Student: The target is leucyl/phenylalanyl-tRNA--protein transferase from Deinococcus radiodurans: MLAHMPAARTFLQHPDPLTREIAEGYAGGSFLMDNGDGLRWYGVPGRALVPLTEDAGLHVARRMRRELKHFRPSVDLAFDEVIAGCRGHLPGSPERDGEWISDELVEIYQHLHTTGLAHSFEVWQGDELAGGVLGLALGGAFIAESKFHRLTNGSKAALIHLAEHLDRQGFALLDAQIQNPHLATLGVYEVTDKEYRRLLRRALALDVEL

The starting antibody Fv, numbered sequentially along each chain, is: VH: QVQLQESGPGLVKPSQTLSLTCSFSGFSLSTDGVGVGWIRQPSGKGLEWLAHIFWEDEKSYNPSLKSRLTISKDTSKNQVSLKITSVTAADTAVYFCARDLEYDYQGWPEFDYWGQGTLVTVSS VL: DIQMTQSTSSLSASVGDRVTITCRASQGIYNYLSWYQQKPGKAVKLLIYKASKLQSGVPSRFSGSGSGTDYTLTISSLQQEDFATYFCQQYYKWPYTFGQGTKLEIK

Backbone model:
């Protein structure tokens, strides 16, 4: 039974109450954030989505396509290091202005990793962790929570490799939550909350694995 | 110490191209996560964001002005340039450049270091 | 475009006063708001980001609060060096937009 359950239903019916609560919040189109007064659920009227392929609108410059060959992708090989990178805590990390991932969120992500909801996507140069993405996989939707780099182009390479990996695995949705000018240069686009919830429901019905 | 300084022509005639340079020190645009933006302030008015350039040479423009703006960088000289074509009196302003840092997916852009600004007057 | 409004253009206060400066967005911006300090002939300084987070090196007498469309900057005990113009900026939605500024003057 476990091997044949759709991934989204597995978490929405998970015996662990925390995993179920988090899965329900994200399946409903919300996300967690800490704006300085503790963890709260947020929704936004516009949601940012990453196209999975260049044909769908992902912008990959020719120079970047060549650079991608220097990055080797992996899934879940370095979860704790990816969290630390997203907090700016790895050696060689660029100085970051504050950190939004509180100790409480780290504990939540670590727990969700043990139950299979939270994942890390890594890119490597040799033995060096060059960058990564921390996120949740729920059916055919991947919700990107945070990214980081340690080496030049590491964060961008992680996002592009992730999109291509998700496409190969049959995912329908890569959610970057809130649009910004840098994401827009990569072809990230915004949909209304109503449209997001429709797309999300379709993605949650997919039986795919990260 | 992070520092930015703008330079420009001071006076430009209508219909000409305004060229601005931001020279900076204490950081590099070759560093992942770093961007430089241009902001202007017309006399007695609020600030208006114009354009951004990111470390990988990707660019972002204010949609209302996009057809007239060109931003570029010279990483080896630690410089960012902005050109504004077909200027009018409405382009008279103090022009600032400012640094921002990498956005996260729940991240936030911020202009943590600014230059002192340079006044450009468009007059015949 | 999201319009940012600072309804007070000028405010007079004395050293030691508690000062509150307000900023209103034309729609919800979900705490994606920064406060800046501008003095003549000097570089603009970032004070507050994400509505309430204090930038490194900024004195603790500065604080930010608010949600939705209404945001405030508070200076708990005004110092001589705090006389300046203060701007809010939203960075929720493109293009980024700024308030018109509030000038804080002595006496």
């Amino acid at each position: 039974m476990l091997a044949h359950m759709p991934a989204a239903r597995t978490f929405l019916q998970h015996p662990d109450p925390l995993t179920r609560e988090i899965a329900e919040g994200y399946a409903g189109g919300s996300f967690l954030m800490d704006n300085g007064d503790g963890l709260r659920w947020y929704g936004v009227p516009g949601r940012a989505l990453v196209p999975l392929t260049e044909d769908a609108g992902l912008h990959v410059a020719r120079r970047m396509r060549r650079e991608l060959k220097h990055f080797r992708p992996s899934v879940d090989l370095a979860f704790d290091e990816v969290i630390a990178g997203c907090r700016g805590h790895l050696p060689g990390s660029p100085e970051r202005d504050g950190e939004w991932i509180s100790d409480e969120l780290v504990e939540i992500y670590q727990h969700l990793h043990t139950t299979g909801l939270a994942h890390s996507f890594e890119v490597w140069q040799g033995d060096e962790l060059a960058g990564g993405v921390l996120g949740l996989a729920l059916g055919g939707a991947f919700i990107a929570e945070s990214k980081f780099h340690r080496l030049t182009n590491g964060s961008k390479a992680a996002l592009i490799h992730l999109a291509e990996h998700l496409d190969r695995q049959g995912f329908a949705l890569l959610d970057a939550q809130i649009q910004n000018p840098h994401l827009a240069t990569l072809g990230v686009y915004e949909v209304t909350d109503k449209e997001y919830r429709r797309l999300l429901r379709r993605a949650l019905a997919l039986d795919v694995e990260l | 110490q992070v520092q930015l300084q703008e330079s420009g022509p001071g006076l430009v005639k209508p219909s000409q191209t305004l060229s601005l340079t931001c020279s900076f020190s204490g950081f590099s645009l070759s560093t992942d996560g770093v961007g430089v933006g241009w902001i202007r302030q017309p006399s007695g008015k609020g600030l208006e964001w114009l354009a951004h350039i990111f470390w990988e040479d990707e660019k972002s423009y204010n949609p209302s002005l996009k057809s007239r703006l060109t931003i570029s960088k010279d990483t080896s000289k630690n410089q960012v340039s902005l050109k504004i074509t077909s200027v009018t009196a409405a382009d008279t302003a103090v022009y600032f450049c400012a640094r921002d840092l990498e956005y996260d997916y729940q991240g936030w852009p911020e202009f943590d270091y600014w230059g002192q600004g340079t006044l450009v007057t468009v007059s015949s | 475009d999201i319009q940012m409004t600072q309804s007070t253009s000028s405010l007079s206060a004395s050293v030691g006063d508690r000062v509150t400066i307000t900023c209103r967005a034309s729609q919800g911006i979900y705490n994606y708001l920064s406060w800046y300090q501008q003095k003549p002939g000097k570089a603009v300084k970032l004070l507050i980001y994400k509505a309430s987070k204090l930038q490194s090196g900024v004195p603790s007498r500065f604080s930010g609060s608010g949600s939705g469309t209404d945001y405030t900057l508070t200076i708990s005990s005004l110092q001589q060096e705090d006389f300046a113009t203060y701007f809010c900026q939203q960075y929720y939605k493109w293009p980024y937009t700024f308030g018109q500024g509030t000038k804080l003057e002595i006496k």

Tutor: Every structure and outcome here is a computed prediction, plausible but untested by experiment.

Student: With heavy Y103D and light Y30V, is binding tightened or loosened?

Tutor: Probably loosened, the model suggests. Heavy Asp103 trades a backbone hydrogen bond to target Lys147 for a salt bridge with target Arg96. Light Val30 lies against target Met33 and Tyr42, whereas the tyrosine covers target Val44 and Pro45. Either swap could be responsible, and the start remains the parent sequence.

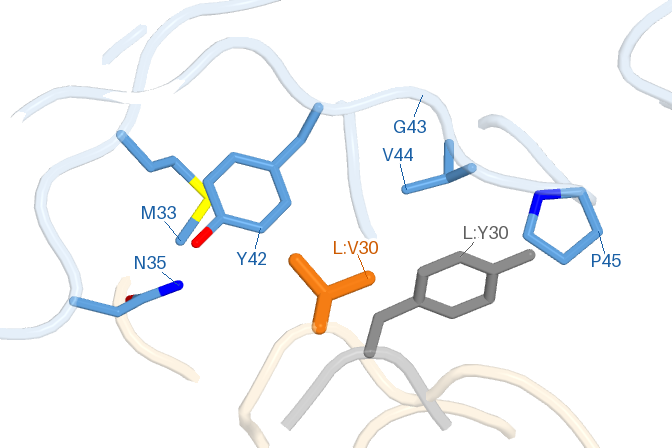
Light Y30V near target Met33, Tyr42, Val44 and Pro45, with the old side chain gray, the new orange and the target blue. In every panel, a dashed line is a polar contact in that particular model; some don't hold up in repeat predictions, and the text doesn't count them.

Student: Would heavy Y103H with heavy Q106I be preferred over the parent sequence?

Tutor: No, the parent sequence is predicted to bind far better. There, heavy Tyr103 bonds through its backbone to target Lys147, while heavy Gln106 touches target Trp100 and hydrogen-bonds to target Glu145. Isoleucine's side chain cannot make that bond, which may matter, but the variant cannot be placed reliably.

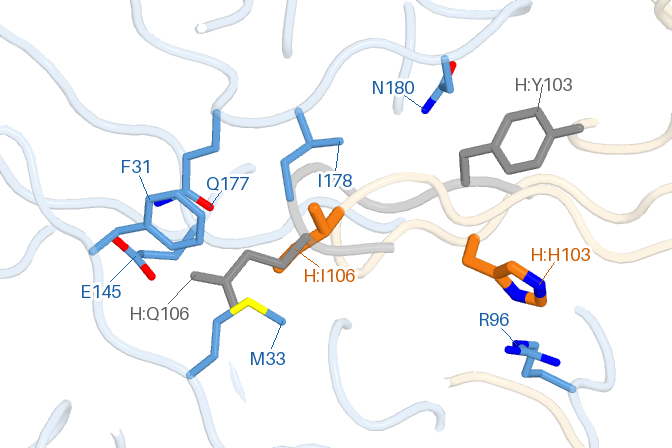
Heavy Q106I and Y103H, with target Arg96, Glu145 and Gln177.

Student: Does heavy Q106R with light Y30S weaken the interaction?

Tutor: No, the modelled interaction tightens. Heavy Arg106 keeps the contact with target Trp100 and forms a salt bridge with target Glu145. It also reaches the target's Phe31 and Met33 and hydrogen-bonds to its Gln177 and Leu32 backbone, so a long, positive side chain seems to suit this partly greasy, partly acidic site. Light Ser30 gives up target Val44 and Pro45 and only grazes target Tyr42 and Gly43. Both swaps carry forward, sharing the credit.

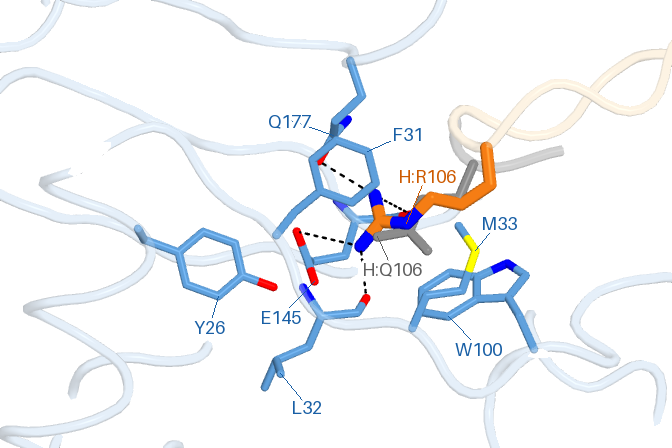
Heavy Q106R among target Phe31, Leu32, Met33, Trp100, Glu145 and Gln177.

Student: Does the antibody bind better with heavy W55H?

Tutor: No, far worse, by prediction. Heavy Trp55 hydrogen-bonds to target Asn153 and rests against target His182. With histidine, no dependable pose emerges; perhaps the smaller ring cannot span both partners.

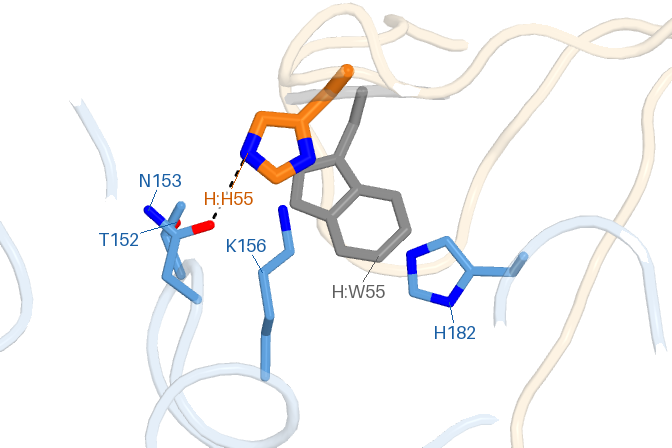
Heavy W55H, with target Asn153 and His182.

Student: Would you estimate that light Y92L improves, impairs or maintains binding?

Tutor: It is expected to improve binding greatly. Light Tyr92 contacts target Val44 and Pro45 and hydrogen-bonds to the target's Gly43 backbone. Leucine keeps both nonpolar contacts and adds target Ile178, while light Ser30 takes over the backbone bond. A compact aliphatic side chain apparently fits this hydrophobic patch better, and it joins the parent sequence.

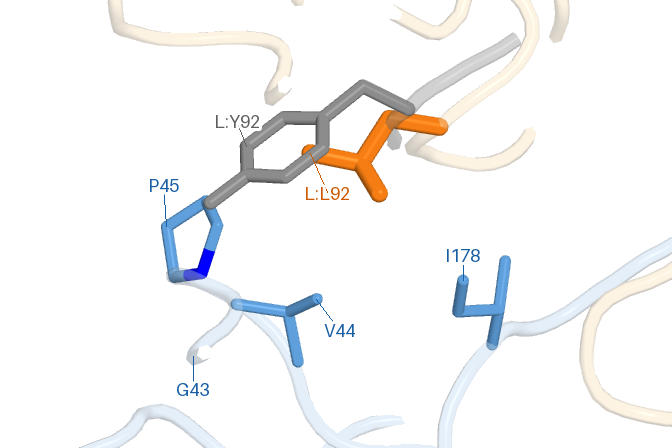
Light Y92L beside target Gly43, Val44, Pro45 and Ile178.

Student: Do light Q27I and K93R tighten or loosen binding?

Tutor: Seemingly neither, in the model. Light Ile27 settles against target Pro45, which glutamine only brushes, and light Arg93 adds a salt bridge to lysine's contact with target Glu190. Losses elsewhere, including the light Ser30 bond, may offset these gains. Neither swap is kept.

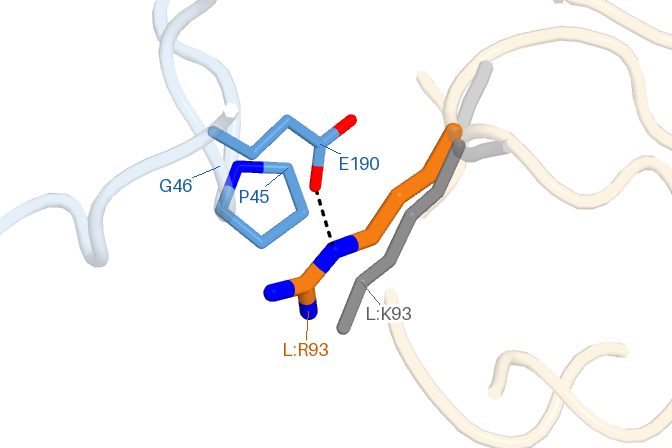
Light K93R near target Pro45 and Glu190.

Student: Would a variant with heavy H52A and F54H be preferred?

Tutor: No, computed binding strongly favors the parent sequence. Heavy His52 and Phe54 both lean on target Pro181, and the phenylalanine also meets target His182 and Thr185. Neither replacement holds a lasting contact, suggesting that this helix needs broad rings against it, though the round cannot separate the two swaps.

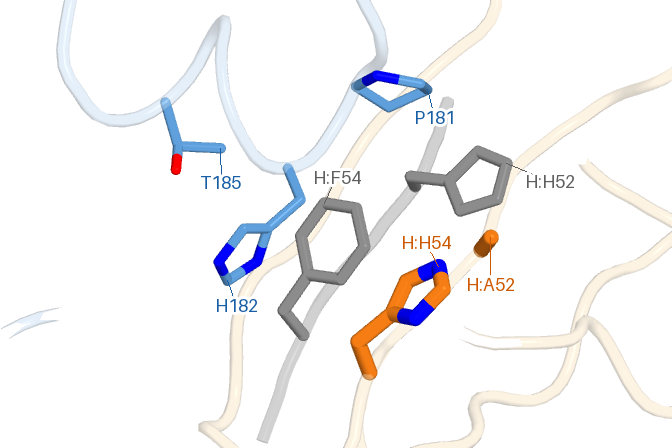
Heavy F54H and H52A, with target Pro181, His182 and Thr185.

Student: Do heavy D32L and H52R weaken the interaction?

Tutor: Yes, severely, the model predicts, and the resulting pose is uncertain. Heavy Asp32 hydrogen-bonds to target His149 and the target's Asn153 backbone, which a leucine side chain cannot do. Arginine replaces the ring beside target Pro181 with a flexible, charged chain. Either change could hurt, and both are dropped.

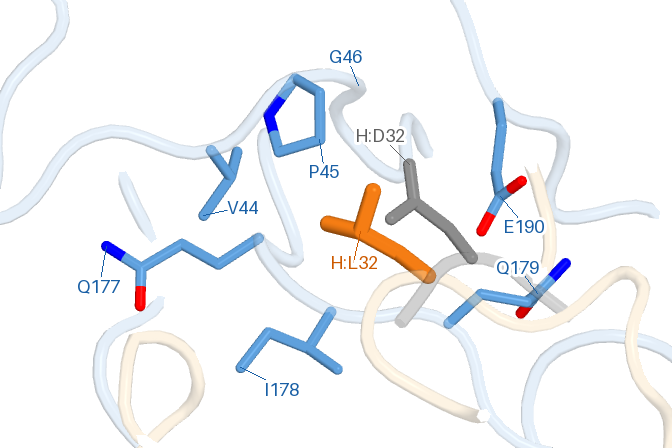
Heavy D32L, with the old binder laid onto the new pose, near target Val44, Pro45, Ile178 and Glu190.

Student: Is binding better with heavy H52Y and F54Y?

Tutor: Yes, predicted binding is better. Heavy Tyr52 stays against target Pro181. Heavy Tyr54 preserves the packing with target Pro181, His182 and Thr185 and adds a hydrogen bond to that histidine's backbone. Tyrosine plausibly suits this helix by offering both a ring and a hydroxyl. The pair enters the parent sequence together.

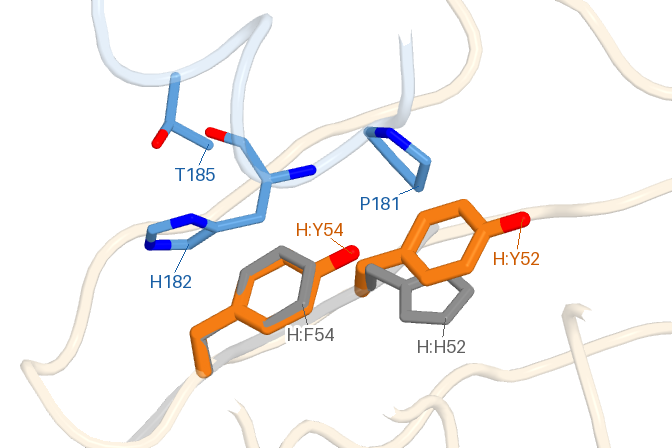
Heavy F54Y and H52Y beside target Pro181, His182 and Thr185.

Student: What is your estimate for heavy D32Q: improved, impaired or maintained?

Tutor: Binding is expected to be greatly impaired. Heavy Asp32 now hydrogen-bonds to target Ser155 and the backbone of target Asn153 and Gly154. Glutamine yields no trustworthy pose, hinting that polarity without negative charge is insufficient here.

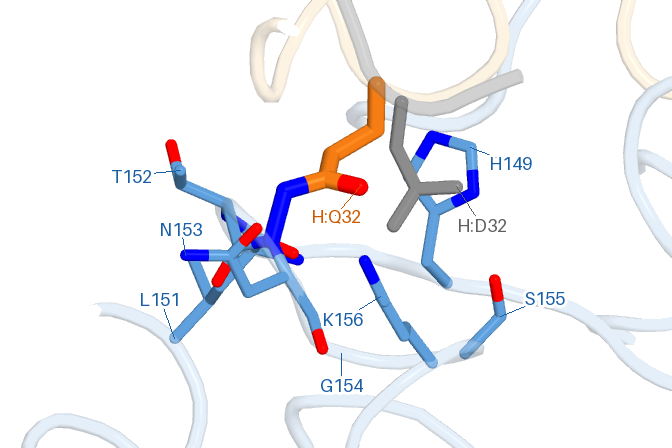
Heavy D32Q, with target Asn153, Gly154 and Ser155.

Student: With heavy Y105I, is binding tighter or looser?

Tutor: Neither, by the look of the prediction. Like tyrosine, isoleucine contacts target Ala144, Ser146, Lys147 and Ala176, but it loses target Leu159 and Leu183 and a backbone bond to target Ile178. New hydrogen bonds from heavy Asp104 and Arg106 may compensate. The parent sequence keeps tyrosine.

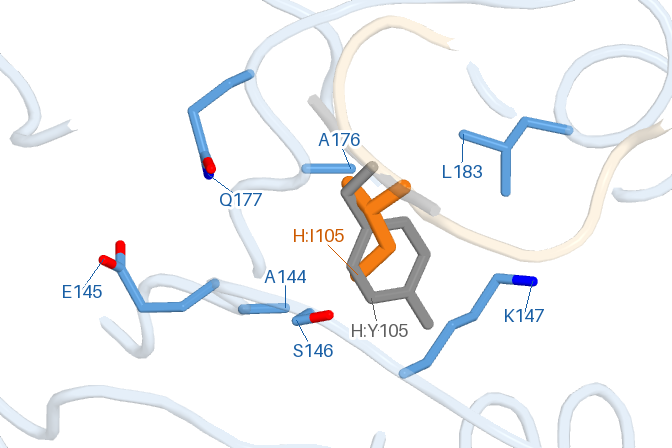
Heavy Y105I among target Ala144, Ser146, Lys147, Ala176 and Leu183.

Student: Would heavy D32M be preferred for engaging the target?

Tutor: No, the parent sequence is modelled as binding far better. The variant's placement is unreliable, but methionine, flexible and uncharged, presumably cannot replace aspartate's hydrogen bonds around target Gly154.

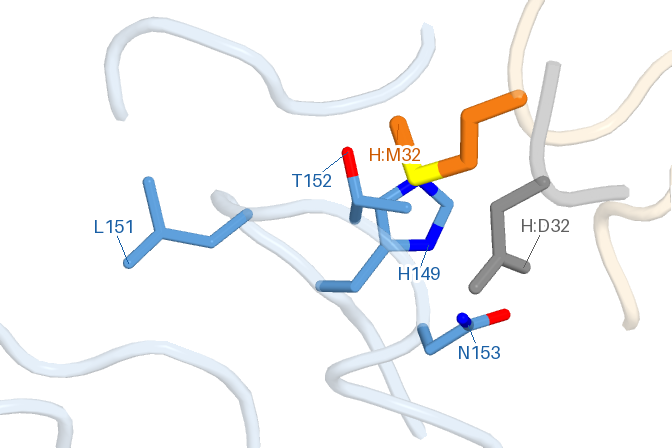
Heavy D32M, with the old binder laid onto the new pose, near target His149, Thr152 and Asn153.

Student: Does heavy D32E weaken the interaction?

Tutor: No, the predicted interaction tightens. Glutamate retains aspartate's hydrogen bonds, adds others to the backbone of target Ser155 and Lys156, and gains packing against target Thr152 and Ser155. A helix begins here, and such sites expose backbone NH groups that favor negative charge. The extra methylene probably brings the carboxylate closer to them. This swap is kept.

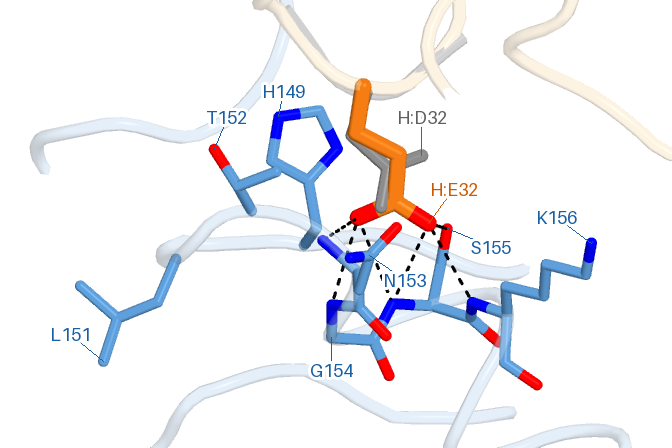
Heavy D32E beside target His149 and the stretch from Thr152 to Lys156.

Student: Does the antibody bind better with heavy E32T?

Tutor: No, much worse in the model, with no convincing pose. Short, neutral threonine seems unable to reproduce glutamate's bonds to the target backbone from Asn153 to Lys156. Glutamate stays.

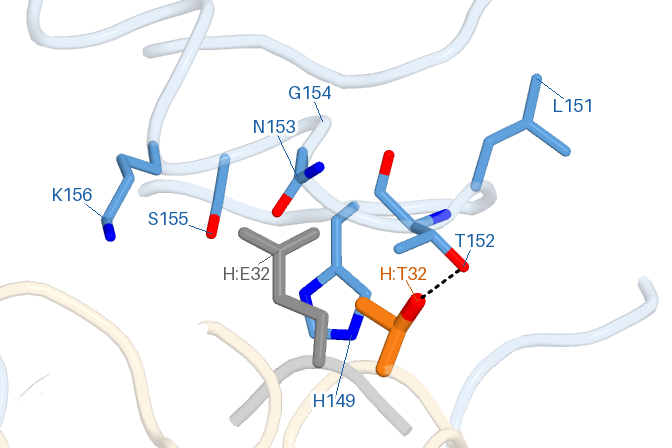
Heavy E32T, with target Asn153, Gly154, Ser155 and Lys156.

Student: Which design ranks highest overall?

Tutor: The one carrying heavy D32E, H52Y, F54Y and Q106R with light Y30S and Y92L, predicted to bind far better than the start: VH: QVQLQESGPGLVKPSQTLSLTCSFSGFSLSTEGVGVGWIRQPSGKGLEWLAYIYWEDEKSYNPSLKSRLTISKDTSKNQVSLKITSVTAADTAVYFCARDLEYDYRGWPEFDYWGQGTLVTVSS VL: DIQMTQSTSSLSASVGDRVTITCRASQGISNYLSWYQQKPGKAVKLLIYKASKLQSGVPSRFSGSGSGTDYTLTISSLQQEDFATYFCQQYLKWPYTFGQGTKLEIK

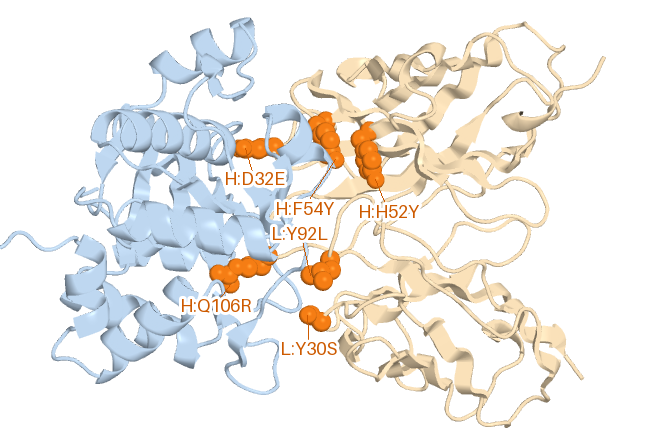
The whole final complex, with the target pale blue, the binder pale orange and side chains that differ from the start as orange spheres.

Student: What does this target want from a binder?

Tutor: From single swaps, the predictions favor an acid at heavy 32, preferably glutamate, tryptophan over histidine at heavy 55, and leucine over tyrosine at light 92, against target Val44 and Pro45. From paired swaps, they favor tyrosines at heavy 52 and 54 around target Pro181, and arginine at heavy 106 facing target Glu145, accompanied by serine at light 30. Heavy 105 accepts either tyrosine or isoleucine for packing. The changes to avoid are neutral side chains at heavy 32 and smaller replacements for the rings around target Pro181 and His182.